Substitutions in a nanobody against GDP-mannose mannosyl hydrolase

The target is GDP-mannose mannosyl hydrolase from Nitrososphaerota, possibly a single domain of it.

Target sequence: MFEERRAVAAASALVEREGAVLLVKRGRMPARGKWSLPGGAVRWEEPIRNAVVREVLEETGVLIEVGQVLDVVDVFYREGGQLLYHYVVVCFAGKYLRGDLKPGSDAEDARWVQTNDLRNYDITPTAWKVITRVLGIKQ

Starting nanobody, numbered sequentially along the chain: EVQLVESGGGLVQAGGSLRLFCAASGFLYRYELMAWLRQAPGKRREWVALIYGEDLKNYADSVKDRFTISRDNAKNTVSLQMNSLKPEDTAIYFCARLTGTGPFLWGQGTQVTVSS

Every structure and every effect on binding described here is computed rather than measured.

1. The predicted consequence of tyrosine in place of Leu50 and tryptophan in place of Phe104 is roughly preserved binding. In CDR2, Leu50 rests against target Leu57 and Leu63, whereas tyrosine keeps only Leu57. In CDR3, tryptophan covers target Leu97 as phenylalanine does. Binder Asn58 loses its hydrogen bond to target Arg98, but binder Lys64 also escapes the like charge of target Lys102, perhaps in compensation. The starting nanobody remains the current lead.

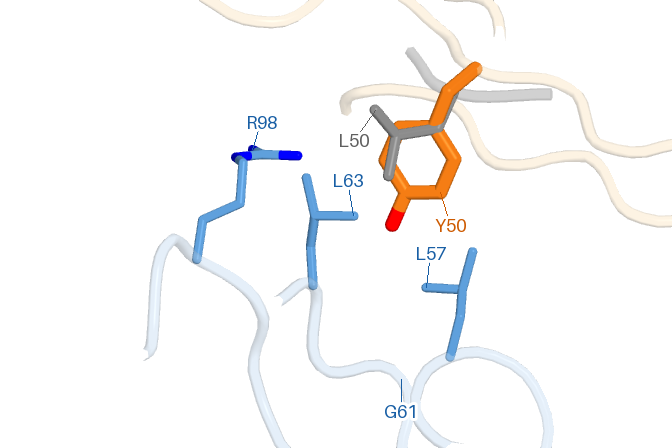
Tyrosine (new, orange) in place of Leu50 (old, gray), with target Leu57, Leu63 and Arg98 in blue. Dashes in these pictures mark polar contacts in a single prediction; the text goes by what most predictions agree on, which may be fewer bonds.

2. With glycine in place of Leu33 and isoleucine in place of Tyr59, predicted affinity is severely compromised. Leu33 in CDR1 only grazes target Val53, Leu57 and Leu63, as Tyr59 in CDR2 does target Arg98. The new design has no reliably modeled complex, and such light contacts hardly explain the loss. The original residues may instead support the shapes of the loops.

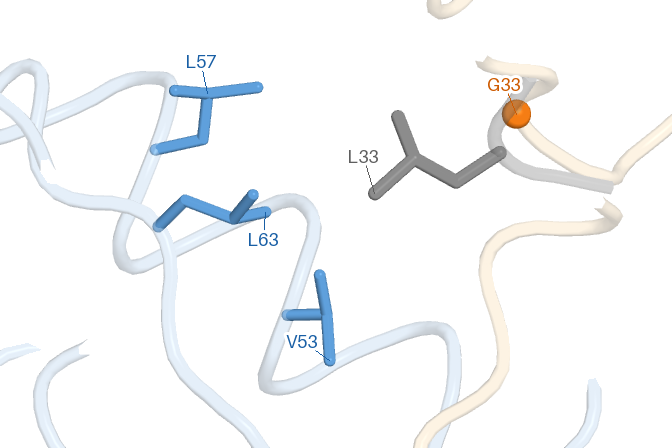
Glycine in place of Leu33, with target Val53, Leu57 and Leu63.

3. When isoleucine in place of Lys57, glutamate in place of Gly100 and serine in place of Thr101 are modeled, the stability of the complex is essentially unaffected. Binder position 57 has no lasting contact either way. In CDR3, position 100 trades a backbone hydrogen bond to target Asn50 for packing against Pro47. Serine gives up threonine's contact with target Arg49, while binder Leu98 settles onto target Val53. Gains and losses appear to cancel, and the current lead stands.

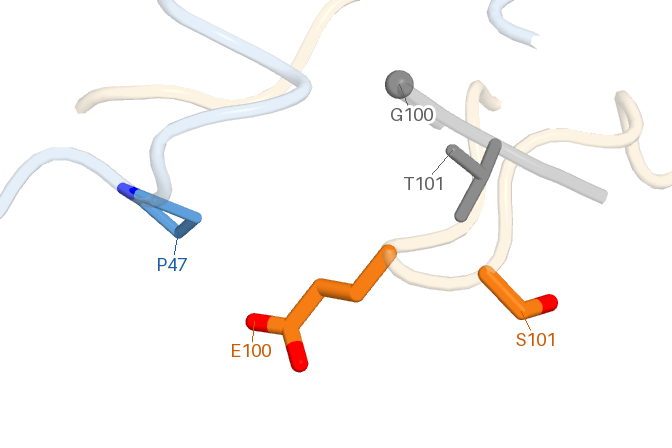
Glutamate in place of Gly100 and serine in place of Thr101, with target Pro47 and the old binder overlaid on the new pose.

4. With serine in place of Leu56 and arginines in place of Thr101 and Gly102, the target is predicted to be engaged worse than by the current lead. Leu56 in CDR2 lies against target Leu57 and Glu58, but serine merely brushes Glu58. Arg101 brings a like charge to target Arg49, where threonine packs. Arg102 adds a salt bridge to target Glu65 but also approaches Lys95. Repulsion and lost packing probably outweigh the bridge.

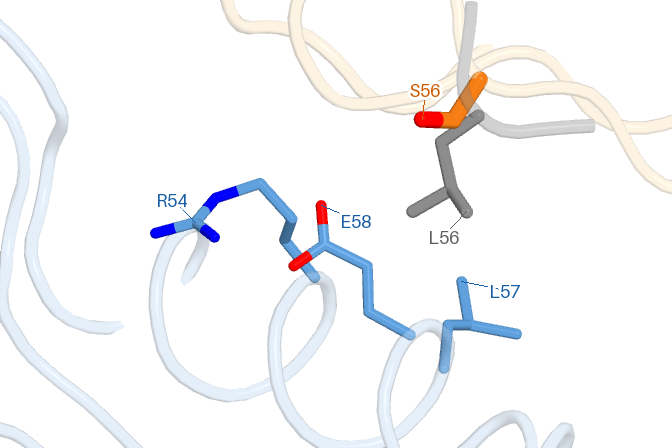
Serine in place of Leu56, with target Arg54, Leu57 and Glu58.

5. The computed outcome of glutamate in place of Tyr31, tryptophan in place of Tyr52 and tyrosine in place of Gly100 is a large loss of engagement. In the current lead, Tyr31 in CDR1 spans target Arg43, Glu45 and Glu46, while Tyr52 in CDR2 hydrogen-bonds to target Glu46 and leans on Arg54. The backbones of Tyr31 and Gly100 bond to target Asn50. The new design cannot be placed with confidence. Glutamate may be repelled by the acidic loop, or the larger rings may not fit.

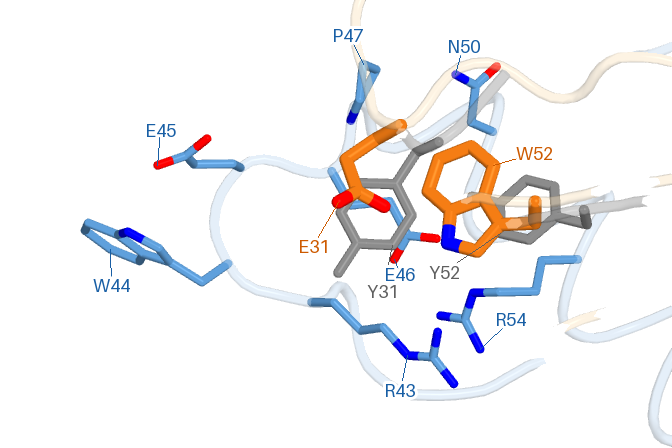
Glutamate in place of Tyr31 and tryptophan in place of Tyr52, with target Arg43 through Pro47, Asn50 and Arg54.

6. With histidine in place of Leu56, methionine in place of Gly100 and tyrosine in place of Phe104, the binder is expected to hold the target far less firmly. The original residues meet target Leu57 and Glu58, Asn50, and Leu97, respectively. No dependable arrangement emerges after these scattered changes, so the cause is unresolved.

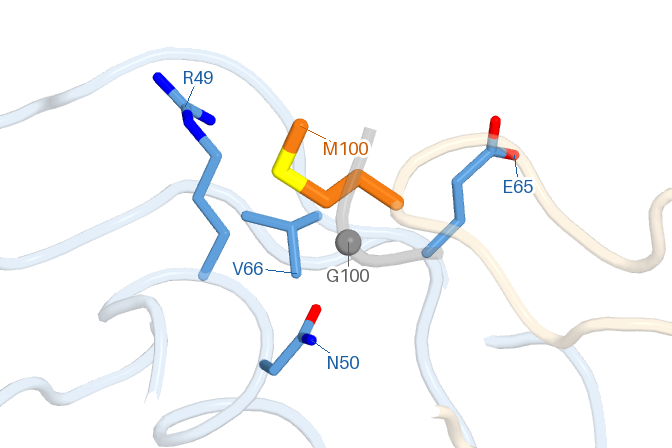
Methionine in place of Gly100, overlaid on the earlier pose, with target Arg49, Asn50, Glu65 and Val66.

7. The predicted consequence of serine in place of Thr101 and glutamine in place of Pro103 is strengthened binding. Serine eases away from target Arg49, glutamine just reaches target Glu65 where proline has no stable contact, and binder Leu98 gains packing against target Val53. Removing proline may let CDR3 settle more favorably. Ser101 and the Val53 contact also occur in design 3 without net benefit, which points toward glutamine without isolating it. This design becomes the current lead.

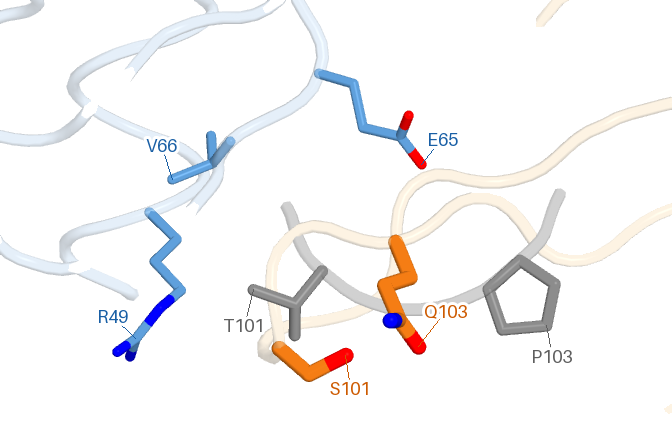
Serine in place of Thr101 and glutamine in place of Pro103, with target Arg49, Glu65 and Val66.

8. For arginine in place of Tyr31 and threonine in place of Leu50, computed affinity is heavily compromised. Arginine keeps the backbone hydrogen bond to target Asn50, but loses Glu46 and sets its positive charge against Arg43. Threonine retains target Leu63 and loses Leu57. Repulsion and thinner hydrophobic cover may both contribute, despite new packing by binder Trp47 and Asn58.

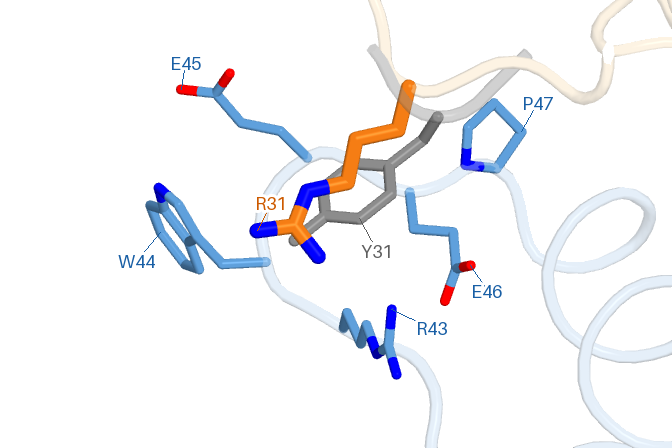
Arginine in place of Tyr31, with target Arg43 through Pro47.

9. When aspartate in place of Glu54 and serine in place of Gly102 are modeled, the complex is destabilized. Neither acid at binder position 54 contacts the target consistently. Gly102 skims target Arg49, Glu65 and Val66, whereas serine presses against Glu65. Binder Leu98 shifts from target Val53 to Leu63, and binder Phe104 leaves target Leu97, suggesting that even a small side chain at 102 can displace CDR3.

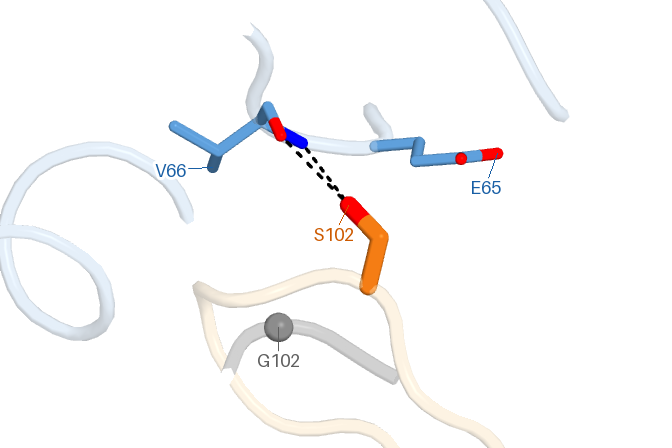
Serine in place of Gly102, with target Glu65 and Val66 and the old binder overlaid on the new pose.

10. With aspartate in place of Tyr31 and valine in place of Phe104, modeled engagement is far worse than for the current lead. These substitutions remove the rings lying against target Arg43 and Glu46 and against target Leu97, and no trustworthy complex results. The shorter side chains probably cannot cover those surfaces, and aspartate may also be repelled by Glu46.

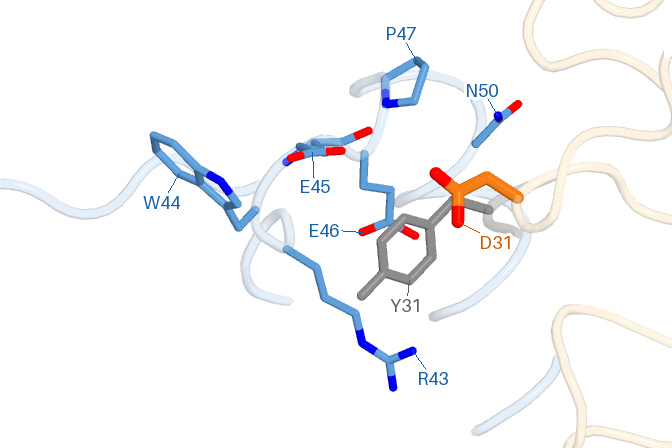
Aspartate in place of Tyr31, with target Arg43 through Pro47 and Asn50.

11. The predicted outcome of methionine in place of Leu98 and tyrosine in place of Ser101 is no appreciable change in engagement. Methionine, similarly hydrophobic, reproduces leucine's packing against target Asn50 and Val53. Tyrosine, for all its bulk, touches target Arg49 as lightly as serine does. Framework Trp47 gains contact with target Leu97, but the current lead is retained.

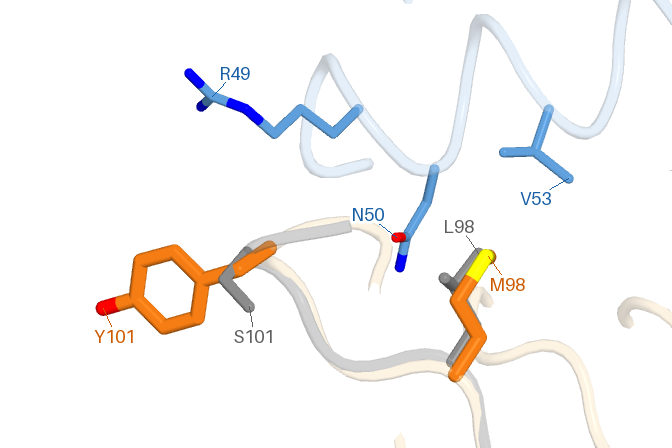
Methionine in place of Leu98 and tyrosine in place of Ser101, with target Arg49, Asn50 and Val53.

12. With lysine in place of Tyr29, glutamine in place of Glu32 and methionine in place of Leu50, the binder is predicted to hold the target about as firmly. In CDR1, position 29 still lacks a stable contact and position 32 still grazes target Asn50. Methionine preserves hydrophobic cover of target Leu57 and Leu63 and extends to Arg98. Further contacts, including a backbone hydrogen bond from binder Phe104 to target Glu65, bring no evident advantage, and the substitutions are not kept.

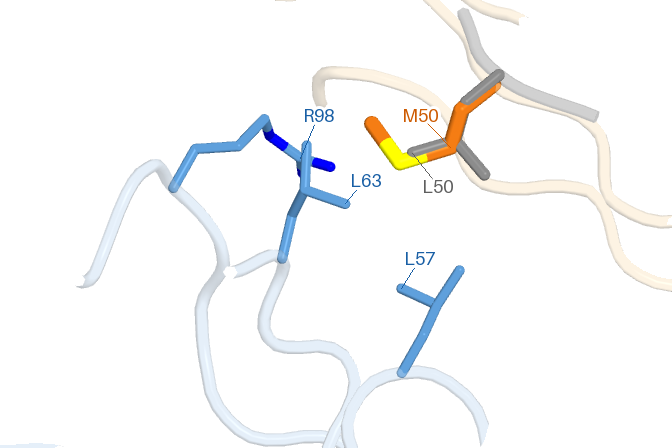
Methionine in place of Leu50, with target Leu57, Leu63 and Arg98.

13. The expected consequence of threonine in place of Ser101 and phenylalanine in place of Gly102 is weakened binding. Threonine stays in light contact with target Arg49 and also brushes Val66. Phenylalanine lies against target Glu65 and Val66, which glycine only skims. The added contacts do not explain the decline, though the loop may need glycine's backbone freedom.

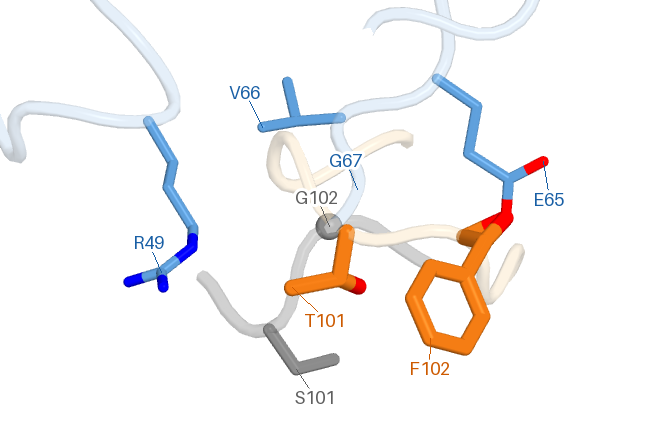
Threonine in place of Ser101 and phenylalanine in place of Gly102, with target Arg49, Glu65 and Val66 and the old binder overlaid on the new pose.

14. For glutamates in place of Leu50 and Leu98 and glycine in place of Ser101, predicted affinity is greatly compromised. Between them, the leucines cover the target's hydrophobic Val53, Leu57 and Leu63, while serine scarcely meets target Arg49. The new design finds no convincing position, plausibly because burying carboxylates against a nonpolar patch is costly.

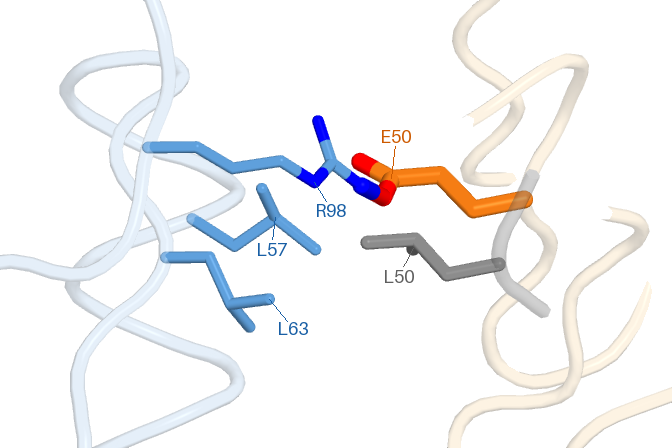
Glutamate in place of Leu50, with target Leu57, Leu63 and Arg98.

15. When aspartate in place of Glu32, phenylalanine in place of Met34 and aspartate in place of Asn58 are modeled, the complex is stabilized. Position 32 still grazes target Asn50, and position 34 has no lasting contact. At CDR2 position 58, the hydrogen bond to target Arg98 becomes a salt bridge, a likely contributor although it is not tested alone. Binder Trp47 gains target Leu97, binder Phe104 gains packing and a backbone hydrogen bond with target Glu65, and binder Asp61 no longer sits near the like charge of target Asp100. This design becomes the current lead.

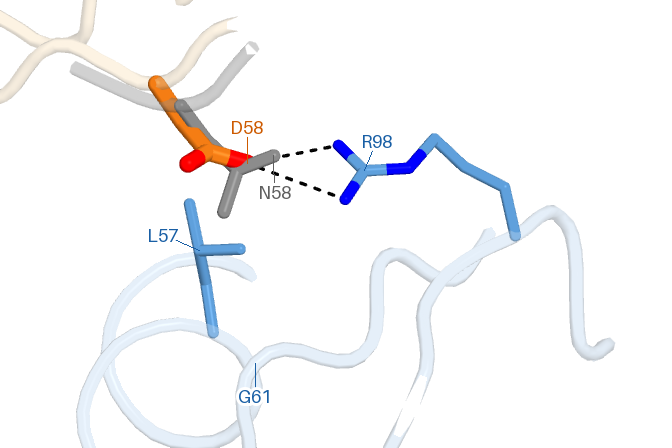
Aspartate in place of Asn58, with target Leu57, Gly61 and Arg98.

16. With phenylalanines in place of Leu33 and Leu50, the target is expected to be engaged worse than by the current lead. Phe33 sits against target Val53, Leu57 and Leu63, a patch that Leu33 hardly reaches. However, Phe50 loses target Leu63, and binder Tyr52 loses a hydrogen bond to the backbone of target Asn50. Since design 1 tolerates a ring at 50, the paired rings may be crowding the same patch.

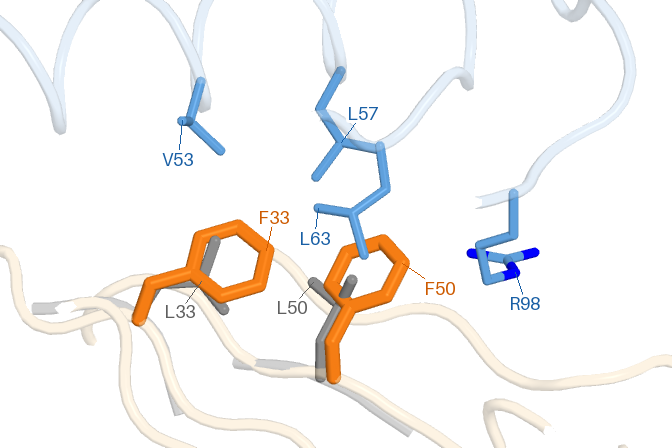
Phenylalanines in place of Leu33 and Leu50, with target Val53, Leu57, Leu63 and Arg98.

17. The computed outcome of arginine in place of Tyr29 and phenylalanine in place of Leu98 is improved engagement. Arginine gives up the contact that Tyr29 now makes with target Pro47. Phenylalanine keeps leucine's contacts with target Asn50 and Val53 and extends to Arg49 and Val66. A broader ring bridging the target's helix and strand is the likelier source of the gain, though the substitutions are not separated. Both pass into the current lead.

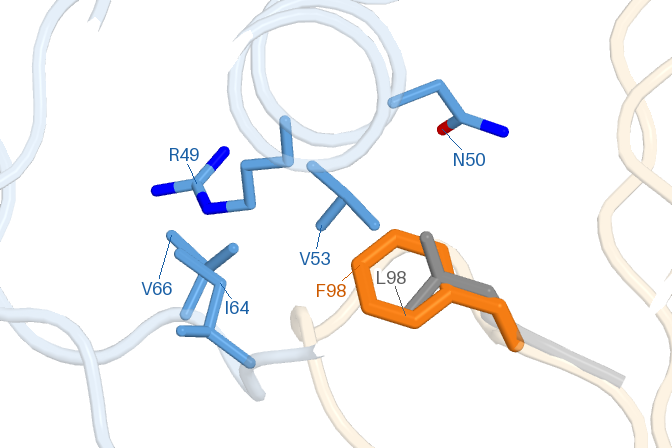
Phenylalanine in place of Leu98, with target Arg49, Asn50, Val53 and Val66.

18. With leucine in place of Tyr52 and proline in place of Gln103, the binder is predicted to hold the target much less firmly. Leucine still meets target Arg54 but cannot make tyrosine's hydrogen bonds to target Glu46 and the Asn50 backbone. Gln103 by now lies against target Glu65 and hydrogen-bonds to the Val66 backbone, whereas proline only brushes Glu65. Binder Trp47 and Leu50 also lose some packing, so the lost bonds may help seat the wider interface.

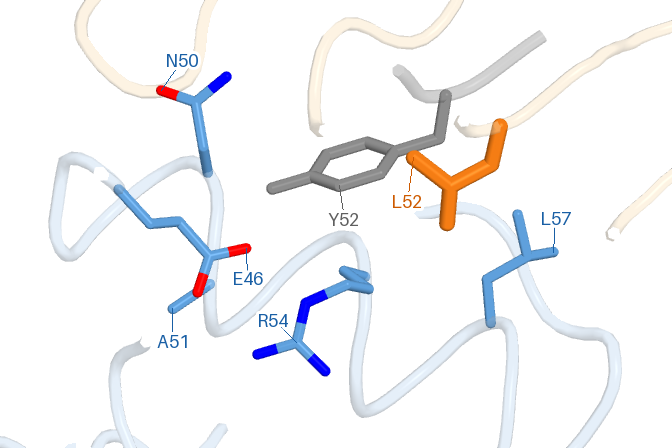
Leucine in place of Tyr52, with target Glu46, Asn50 and Arg54.

The best design overall is design 17, which accumulates the substitutions of designs 7, 15 and 17. Its interface is modeled with confidence, and its predicted binding is far better than that of the starting nanobody.

Final sequence: EVQLVESGGGLVQAGGSLRLFCAASGFLRRYDLFAWLRQAPGKRREWVALIYGEDLKDYADSVKDRFTISRDNAKNTVSLQMNSLKPEDTAIYFCARFTGSGQFLWGQGTQVTVSS

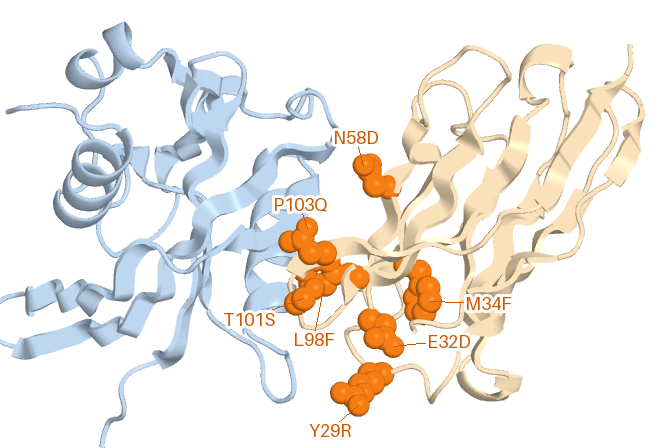
The final complex, with the target pale blue, the binder pale orange and side chains that differ from the start as orange spheres.

The predictions favor a binder that covers target Val53, Leu57, Leu63 and Leu97 with hydrophobic side chains: Trp47, leucine or methionine at 50, Leu56, Phe98 and an aromatic ring at 104. Around this center, they favor binder Tyr31 against the target's Arg43 to Glu46 loop, binder Tyr52 hydrogen-bonded to target Glu46 and Asn50, and salt bridges from binder Arg30 and Asp58 to target Glu45 and Arg98, respectively. In CDR3, the preferred Gly102, Gln103 and Phe104 hydrogen-bond along the target strand at Glu65 and Val66.

Although the evidence comes from combined substitutions, the predictions argue against a charge at binder position 31, replacement of Tyr52, small polar residues at 50 or 56, acids at 50 and 98, paired rings at 33 and 50, and a side chain at 102.